The starting design is a nanobody, a single antibody domain, directed at an ArsR-type helix-turn-helix protein from Micromonosporaceae.

Target sequence: MHERPSGTPPAAETTFALAGAFRALGDPVRLRLLSMIAGAPGGEICVCDLTPAFDLSGPTISHHLRTLREAGLVEAERRASWVYYRPRPEALHRLAEFLQAAEDATSATVH

Starting nanobody: QVQLQESGGGLVQPGGSLRLSCAASGTTIKNGNLGWYRQAPGKERELVASIFLLDLPDYAESVEGRFTISRDNVKNTLYLQMNSLKPEDTAMYYCRDFGSNSWGQGTQVTVSS

Computed backbone of the complex, before any changes:
């Protein structure tokens, strides 16, 4: 069942919550991590495949991933000793919608 | 299956330039996450440059300001423009597709007077 009523915009997604999601992306490492997770061919990627793409320690990468997960932008799934990450499409769509709305407003005033 | 083929390496004097190419097949590099690594004899491969969504680049500190990563989505080819080359840039250079974890066979760059 959808958590929000049908036809109602997500009112629970206040400017506070949206700012938290943008703040999680306000970091070069987390932008690169999101790029890799979103671009994964199978829709998910193991932390073991993420770490070698950076000149950073495993614990540092794990901390960045936790920040993305806590902001609701990605999901983690533990499979035995491996952790897999996947994007949360609805959360990413929400950020894109906000930016698109802002762009549309600018285009309407410029004609 | 993803296949990557590097080219453009060679011998160059210090201060010179080279442009490396990495032709990709079996995947589209548009919006892909790719990188250039290098490996000098007796050393581990190190990440030199990477490219992400929106063609956003990232560089190792040792090459920032001298190297430029880019891609041509029509040719499905990744590039590394290397300027102001130094002897310490001497290495085998590899391109990597992070998504498939595929590597090319490498192209040798030698910077020597």
């Amino acid at each position: 069942m959808h958590e929000r009523p049908s036809g109602t915009p997500p009112a629970a997604e206040t400017t506070f919550a949206l700012a938290g999601a943008f703040r999680a992306l306000g970091d070069p490492v987390r932008l690169r991590l999101l790029s890799m997770i979103a671009g994964a061919p199978g829709g998910e990627i193991c932390v073991c495949d993420l770490t070698p793409a950076f000149d950073l320690s495993g614990p540092t990468i794990s901390h960045h991933l936790r920040t993305l997960r806590e902001a609701g932008l990605v999901e983690a799934e533990r499979r035995a000793s491996w952790v897999y990450y996947r994007p949360r499409p609805e959360a990413l769509h929400r950020l894109a919608e906000f930016l698109q709305a802002a762009e549309d407003a600018t285009s309407a005033t410029v004609h | 299956q993803v296949q990557l083929q590097e080219s453009g390496g060679g011998l160059v004097q210090p201060g010179g330039s080279l442009r490396l190419s990495c032709a990709a097949s079996g995947t589209t590099i548009k919006n892909g996450n790719l990188g250039w690594y290098r490996q000098a004899p007796g050393k581990e491969r190190e990440l030199v440059a990477s490219i992400f969504l929106l063609d956003l680049p990232d560089y190792a500190e040792s090459v920032e300001g001298r190297f430029t990563i880019s891609r041509d989505n029509v040719k499905n080819t990744l590039y590394l423009q290397m300027n102001s080359l130094k002897p310490e840039d001497t290495a085998m250079y590899y391109c990597r597709d992070f998504g498939s974890n595929s590597w090319g066979q490498g192209t040798q760059v030698t910077v020597s007077s």

Residues are numbered sequentially along each chain, without an antibody numbering scheme. All structures and binding outcomes here come from computation, and none has been measured.

The nanobody sits against the target helix bearing Arg32, Ser35 and Met36, which it meets with Asn33 from CDR1 and Phe52, Leu53 and Asp58 from CDR2. Its CDR3 residue Phe98 reaches from target Met36 to Ala53, and its framework Tyr37 hydrogen-bonds to the backbone of target Pro52. Each variant is built on the best design so far and compared with it.

Binder Leu53 rests against target Ser35 and hydrogen-bonds to it through its own backbone. Does L53D compromise recognition of the target? Yes, predicted recognition is far worse, and no reliable bound arrangement emerges. Aspartate keeps the backbone groups, so the likely trouble is a charge replacing nonpolar packing.

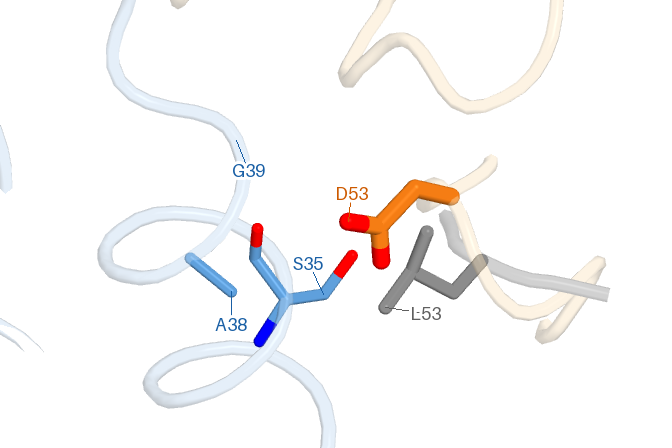
L53D on the earlier design's pose near target Ser35, Ala38 and Gly39, with the old side chain gray, the new one orange and target residues blue. Only one of the repeated predictions is pictured each time, with dashes for its possible hydrogen bonds; the discussion ignores those that don't recur across predictions.

Binder Asn33 hydrogen-bonds to the side chain and backbone of target Ser35 and lies against Ser35 and Met36. Is N33P affinity-enhancing, affinity-reducing or neutral? It is predicted to reduce affinity sharply, leaving the nanobody's placement uncertain. Proline cannot supply asparagine's hydrogen bonds, and its ring may also distort CDR1.

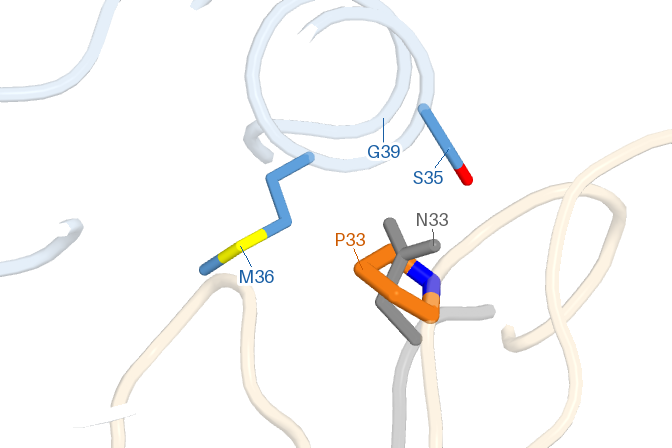
N33P with target Ser35, Met36 and Gly39.

Binder Asp58 lies against target Arg32 and forms a salt bridge with it. Does N33M+D58G, which changes both this residue and the asparagine bonded to Ser35, impair binding? Yes, modelled binding is severely impaired, with no dependable pose. Methionine lacks the amide and glycine has no side chain to offer Arg32, so either could be responsible.

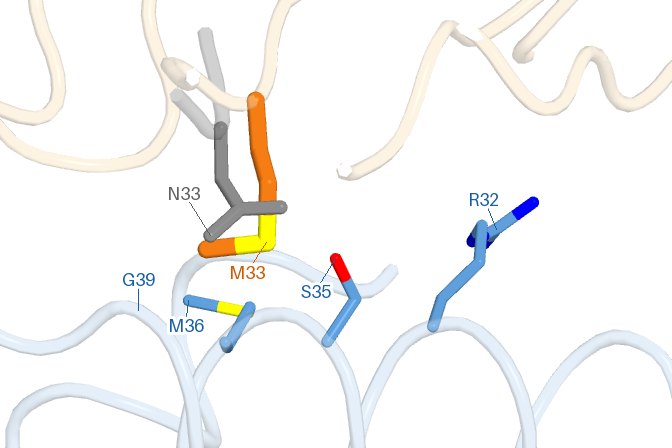
N33M with target Arg32, Ser35, Met36 and Gly39.

N33Y+L53Y puts tyrosines in place of two binder residues that touch target Ser35. Would ordering it give you a better binder? No, expect a much worse one, for which no convincing complex forms. Two large rings may crowd this stretch of helix, though their effects cannot be separated.

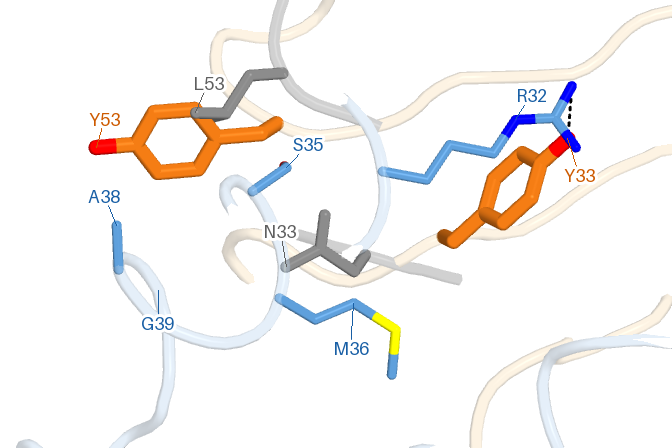
N33Y+L53Y with target Arg32, Ser35, Met36, Ala38 and Gly39.

Binder Phe98 packs against target Met36 and Ala53. Does F98H confer improved recognition? No, predicted recognition worsens, and the pose becomes uncertain. Histidine's smaller, more polar ring probably covers these nonpolar side chains less well.

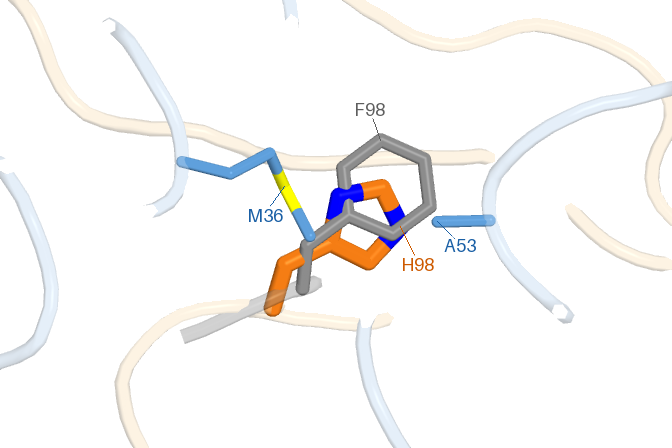
F98H with target Met36 and Ala53.

Binder Gly99, in CDR3, only grazes target Pro41. Does G99S compromise recognition? No, computed recognition is about the same. The serine packs against Pro41 and hydrogen-bonds to the backbone of target Gly39, but an added bond can be offset by the cost of displacing water. The substitution is not kept.

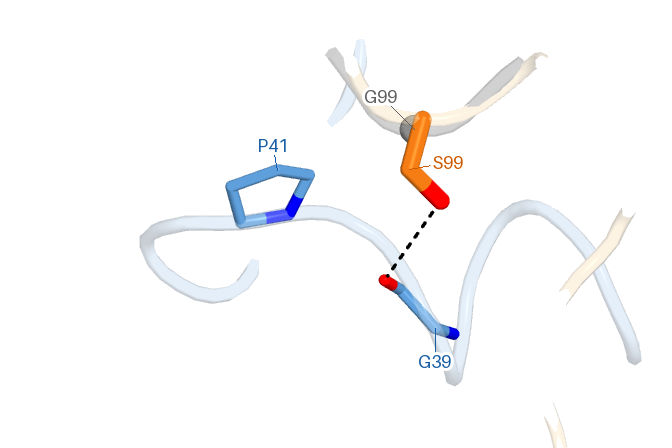
G99S with target Gly39 and Pro41.

Binder Phe52 lies across target Arg32, Ser35 and Met36. Does F52E enhance affinity, reduce it or leave it alone? Predicted affinity falls steeply, and the nanobody finds no settled position. Glutamate might seem a partner for Arg32, but the broad nonpolar face of the ring appears to matter more.

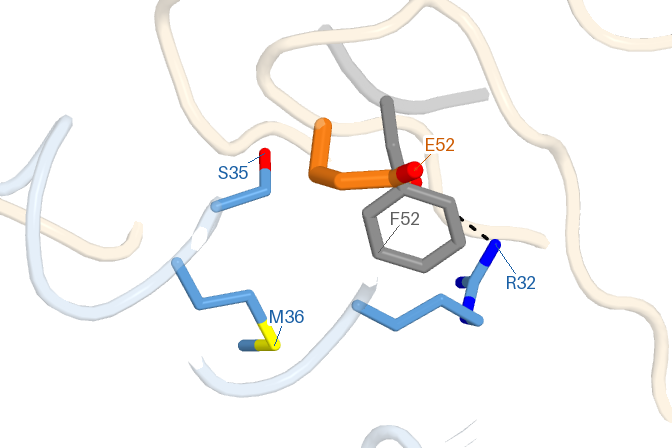
F52E with target Arg32, Ser35 and Met36.

In the binder's CDR3, Arg96 brushes target Pro52, while Phe98 covers Met36 and Ala53. Does R96L+F98E impair binding? Yes, binding is predicted to suffer greatly, and no trustworthy pose remains. A carboxylate on a nonpolar patch is a plausible cause, although the leucine may contribute.

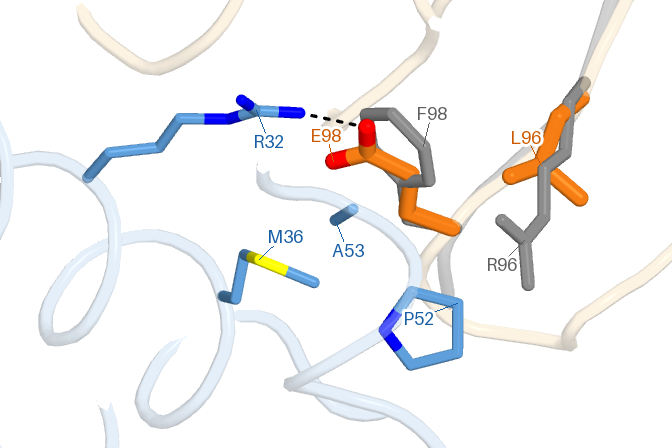
R96L+F98E with target Arg32, Met36, Pro52 and Ala53.

F98Y adds a hydroxyl to the binder ring that sits on target Met36 and Ala53. Would you get a better binder by ordering it? Yes, a better one is predicted, and it becomes the best design so far. Tyrosine keeps the six-membered ring and touches the same residues, so the contacts do not explain the gain.

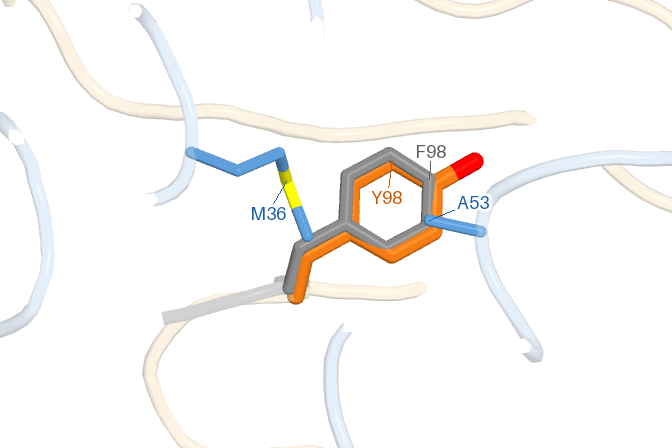
F98Y with target Met36 and Ala53.

D58A+R96Y replaces the binder's salt-bridge partner for target Arg32 and the arginine that skims target Pro52. Does it confer improved recognition? Yes, modelled recognition improves, and both substitutions join F98Y in the best design so far.

Ala58 still packs against Arg32, while Tyr96 makes no lasting contact with the target. Elsewhere, binder Leu47 now meets target Ala53, binder Leu56 meets target Leu31, and the backbone of binder Glu61 hydrogen-bonds to target Asp55. The nanobody may have settled more closely onto the surface. Neither substitution can take the credit alone, but the salt bridge is dispensable in this combination.

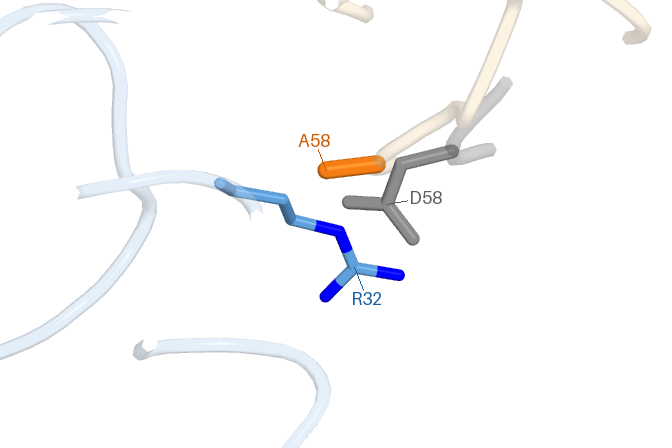
D58A with target Arg32.

Binder Ser50, in CDR2, hydrogen-bonds to the backbone of target Ala53, much as binder Asn33 does to Ser35. Does N33D+S50T compromise recognition? Yes, predicted recognition deteriorates badly, with no reliable placement. Both changes look conservative, but aspartate trades a hydrogen-bond donor for a charge, and threonine adds a methyl group where space may be tight. Either could disturb the fit.

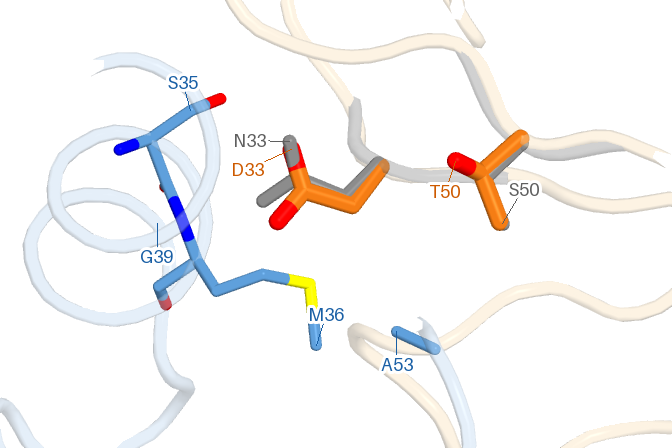
N33D+S50T on the earlier design's pose, with target Ser35, Met36, Gly39 and Ala53.

Binder Gly32, in CDR1, has no consistent contact with the target. Would you class G32A as affinity-enhancing, affinity-reducing or neutral? By prediction it is strongly affinity-reducing. The alanine makes no steady contact either, and binder Leu47 loses its packing against target Ala53. The contacts hardly explain so large a drop; perhaps the loop needs a backbone shape that glycine adopts more easily.

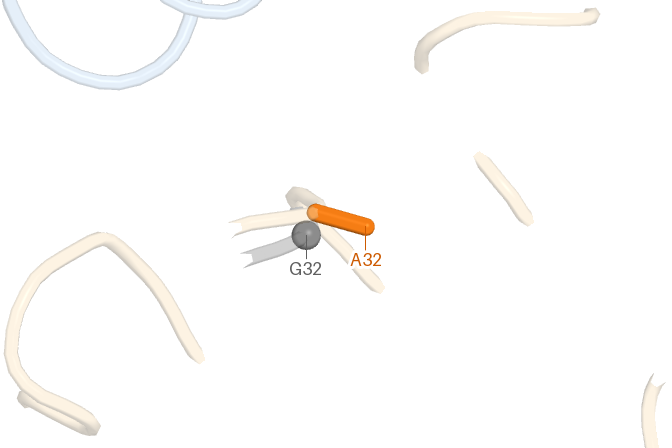
G32A, with no target residue close enough to be drawn.

Binder Phe52 now touches target Phe54 as well as Arg32, Ser35 and Met36. Does F52Q impair binding? Yes, computed binding is far weaker, and no credible pose is found. Since neutral glutamine fares poorly just as glutamate does, the loss of the ring is a likelier cause than charge.

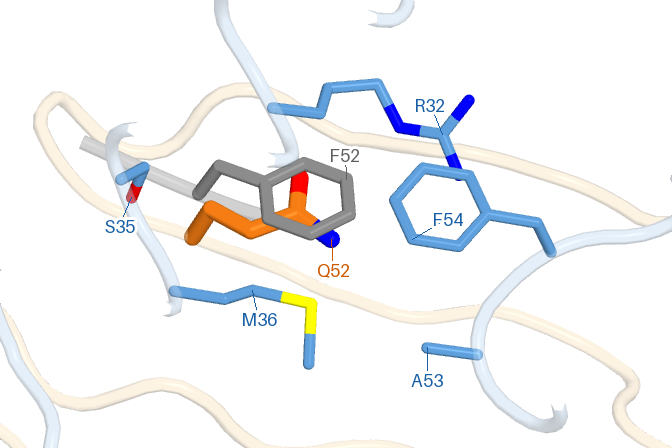
F52Q with target Arg32, Ser35, Met36, Ala53 and Phe54.

Binder Leu56, in CDR2, rests on target Leu31. Would an order for L56M bring you a better binder? Yes, it is expected to, and this variant becomes the best design so far. Methionine keeps the Leu31 contact and also reaches target Arg32, probably because its longer, flexible side chain can lie along both.

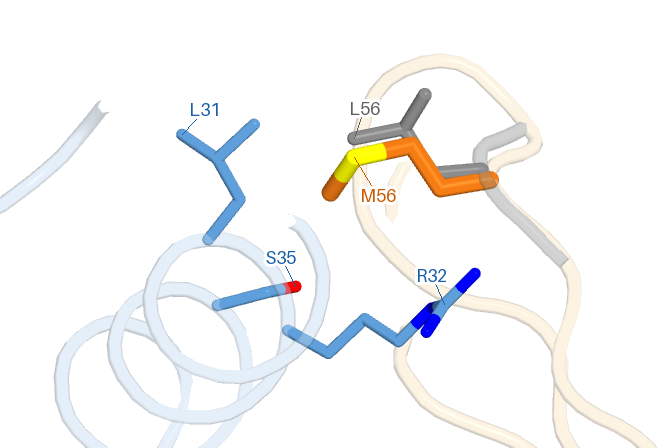
L56M with target Leu31, Arg32 and Ser35.

Binder Ala58 sits against target Arg32, and binder Tyr98 against Met36 and Ala53. Does A58Y+Y98Q confer improved recognition? No, predicted recognition worsens. The nanobody takes a different pose, with Tyr58 on target Pro41, Ile45 and Asp49 and Gln98 making no sustained contact. Added bulk at 58, the missing ring at 98, or both may disfavor the earlier arrangement.

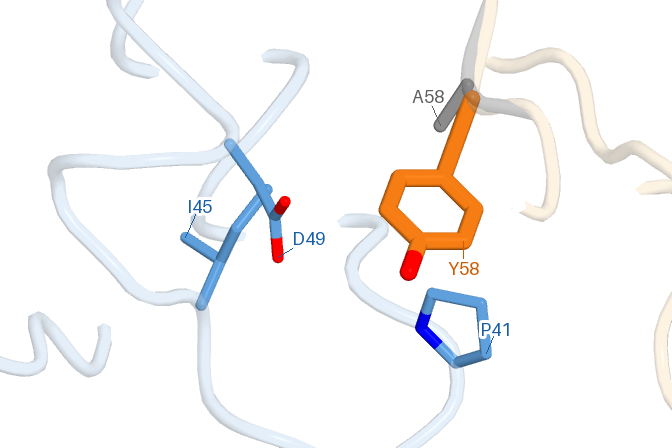
A58Y with target Pro41, Ile45 and Asp49, the old binder laid onto the new pose.

Binder Tyr59, in CDR2, makes glancing contact with target Asp55, while Tyr98 covers Met36 and Ala53. Does Y59R+Y98I compromise recognition? Yes, modelled recognition is much poorer, and the pose is unresolved. Branched isoleucine may be a poor stand-in for a flat ring, and any attraction between the arginine and Asp55 does not rescue the pair. The arginine could itself be harmful.

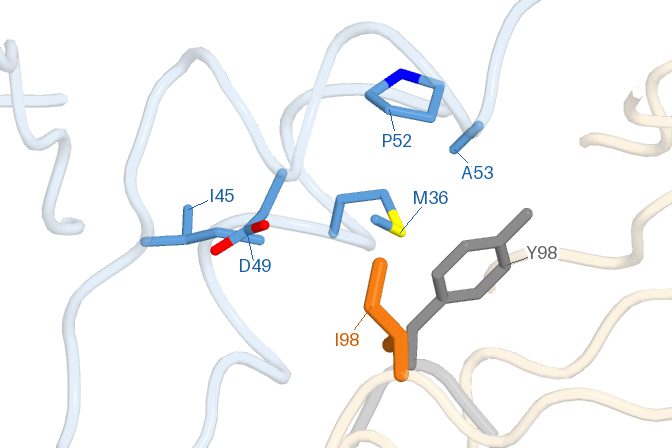
Y98I on the earlier design's pose, with target Met36, Ile45, Asp49, Pro52 and Ala53.

The best design overall carries L56M+D58A+R96Y+F98Y. It is predicted to bind far better than the starting nanobody, with a confidently modelled interface.

Final nanobody: QVQLQESGGGLVQPGGSLRLSCAASGTTIKNGNLGWYRQAPGKERELVASIFLLDMPAYAESVEGRFTISRDNVKNTLYLQMNSLKPEDTAMYYCYDYGSNSWGQGTQVTVSS

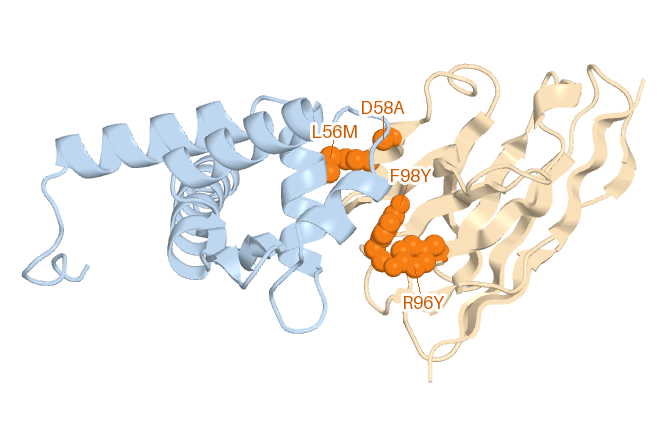
The final complex, with the target pale blue, the binder pale orange and the side chains that differ from the start as orange spheres.

On the target helix from Leu31 to Met36, the predictions favor nonpolar cover combined with well-placed hydrogen bonds. In the binder, that means phenylalanine at 52 across the helix, asparagine at 33 and leucine at 53 against target Ser35, and methionine at 56 over target Leu31 and Arg32. Arg32 needs no acidic partner: binder Ala58, tested together with Tyr96, packs against it, and the backbone of binder Pro57 hydrogen-bonds to it.

Between target Met36 and Ala53, the predictions favor a six-membered aromatic ring at binder position 98, with tyrosine ahead of phenylalanine. Along target Pro52 to Asp55, the best design uses hydrogen bonds from binder Tyr37, Ser50 and the Glu61 backbone, with packing from Leu47 and Ala60, though none of these is tested alone.

The predictions argue against an acidic residue at binder position 53, polar replacements for Phe52, histidine at 98 and alanine in place of Gly32. Every variant that replaces Asn33 or removes the ring at 98 also fares worse, although most of these carry a second substitution that may share the blame.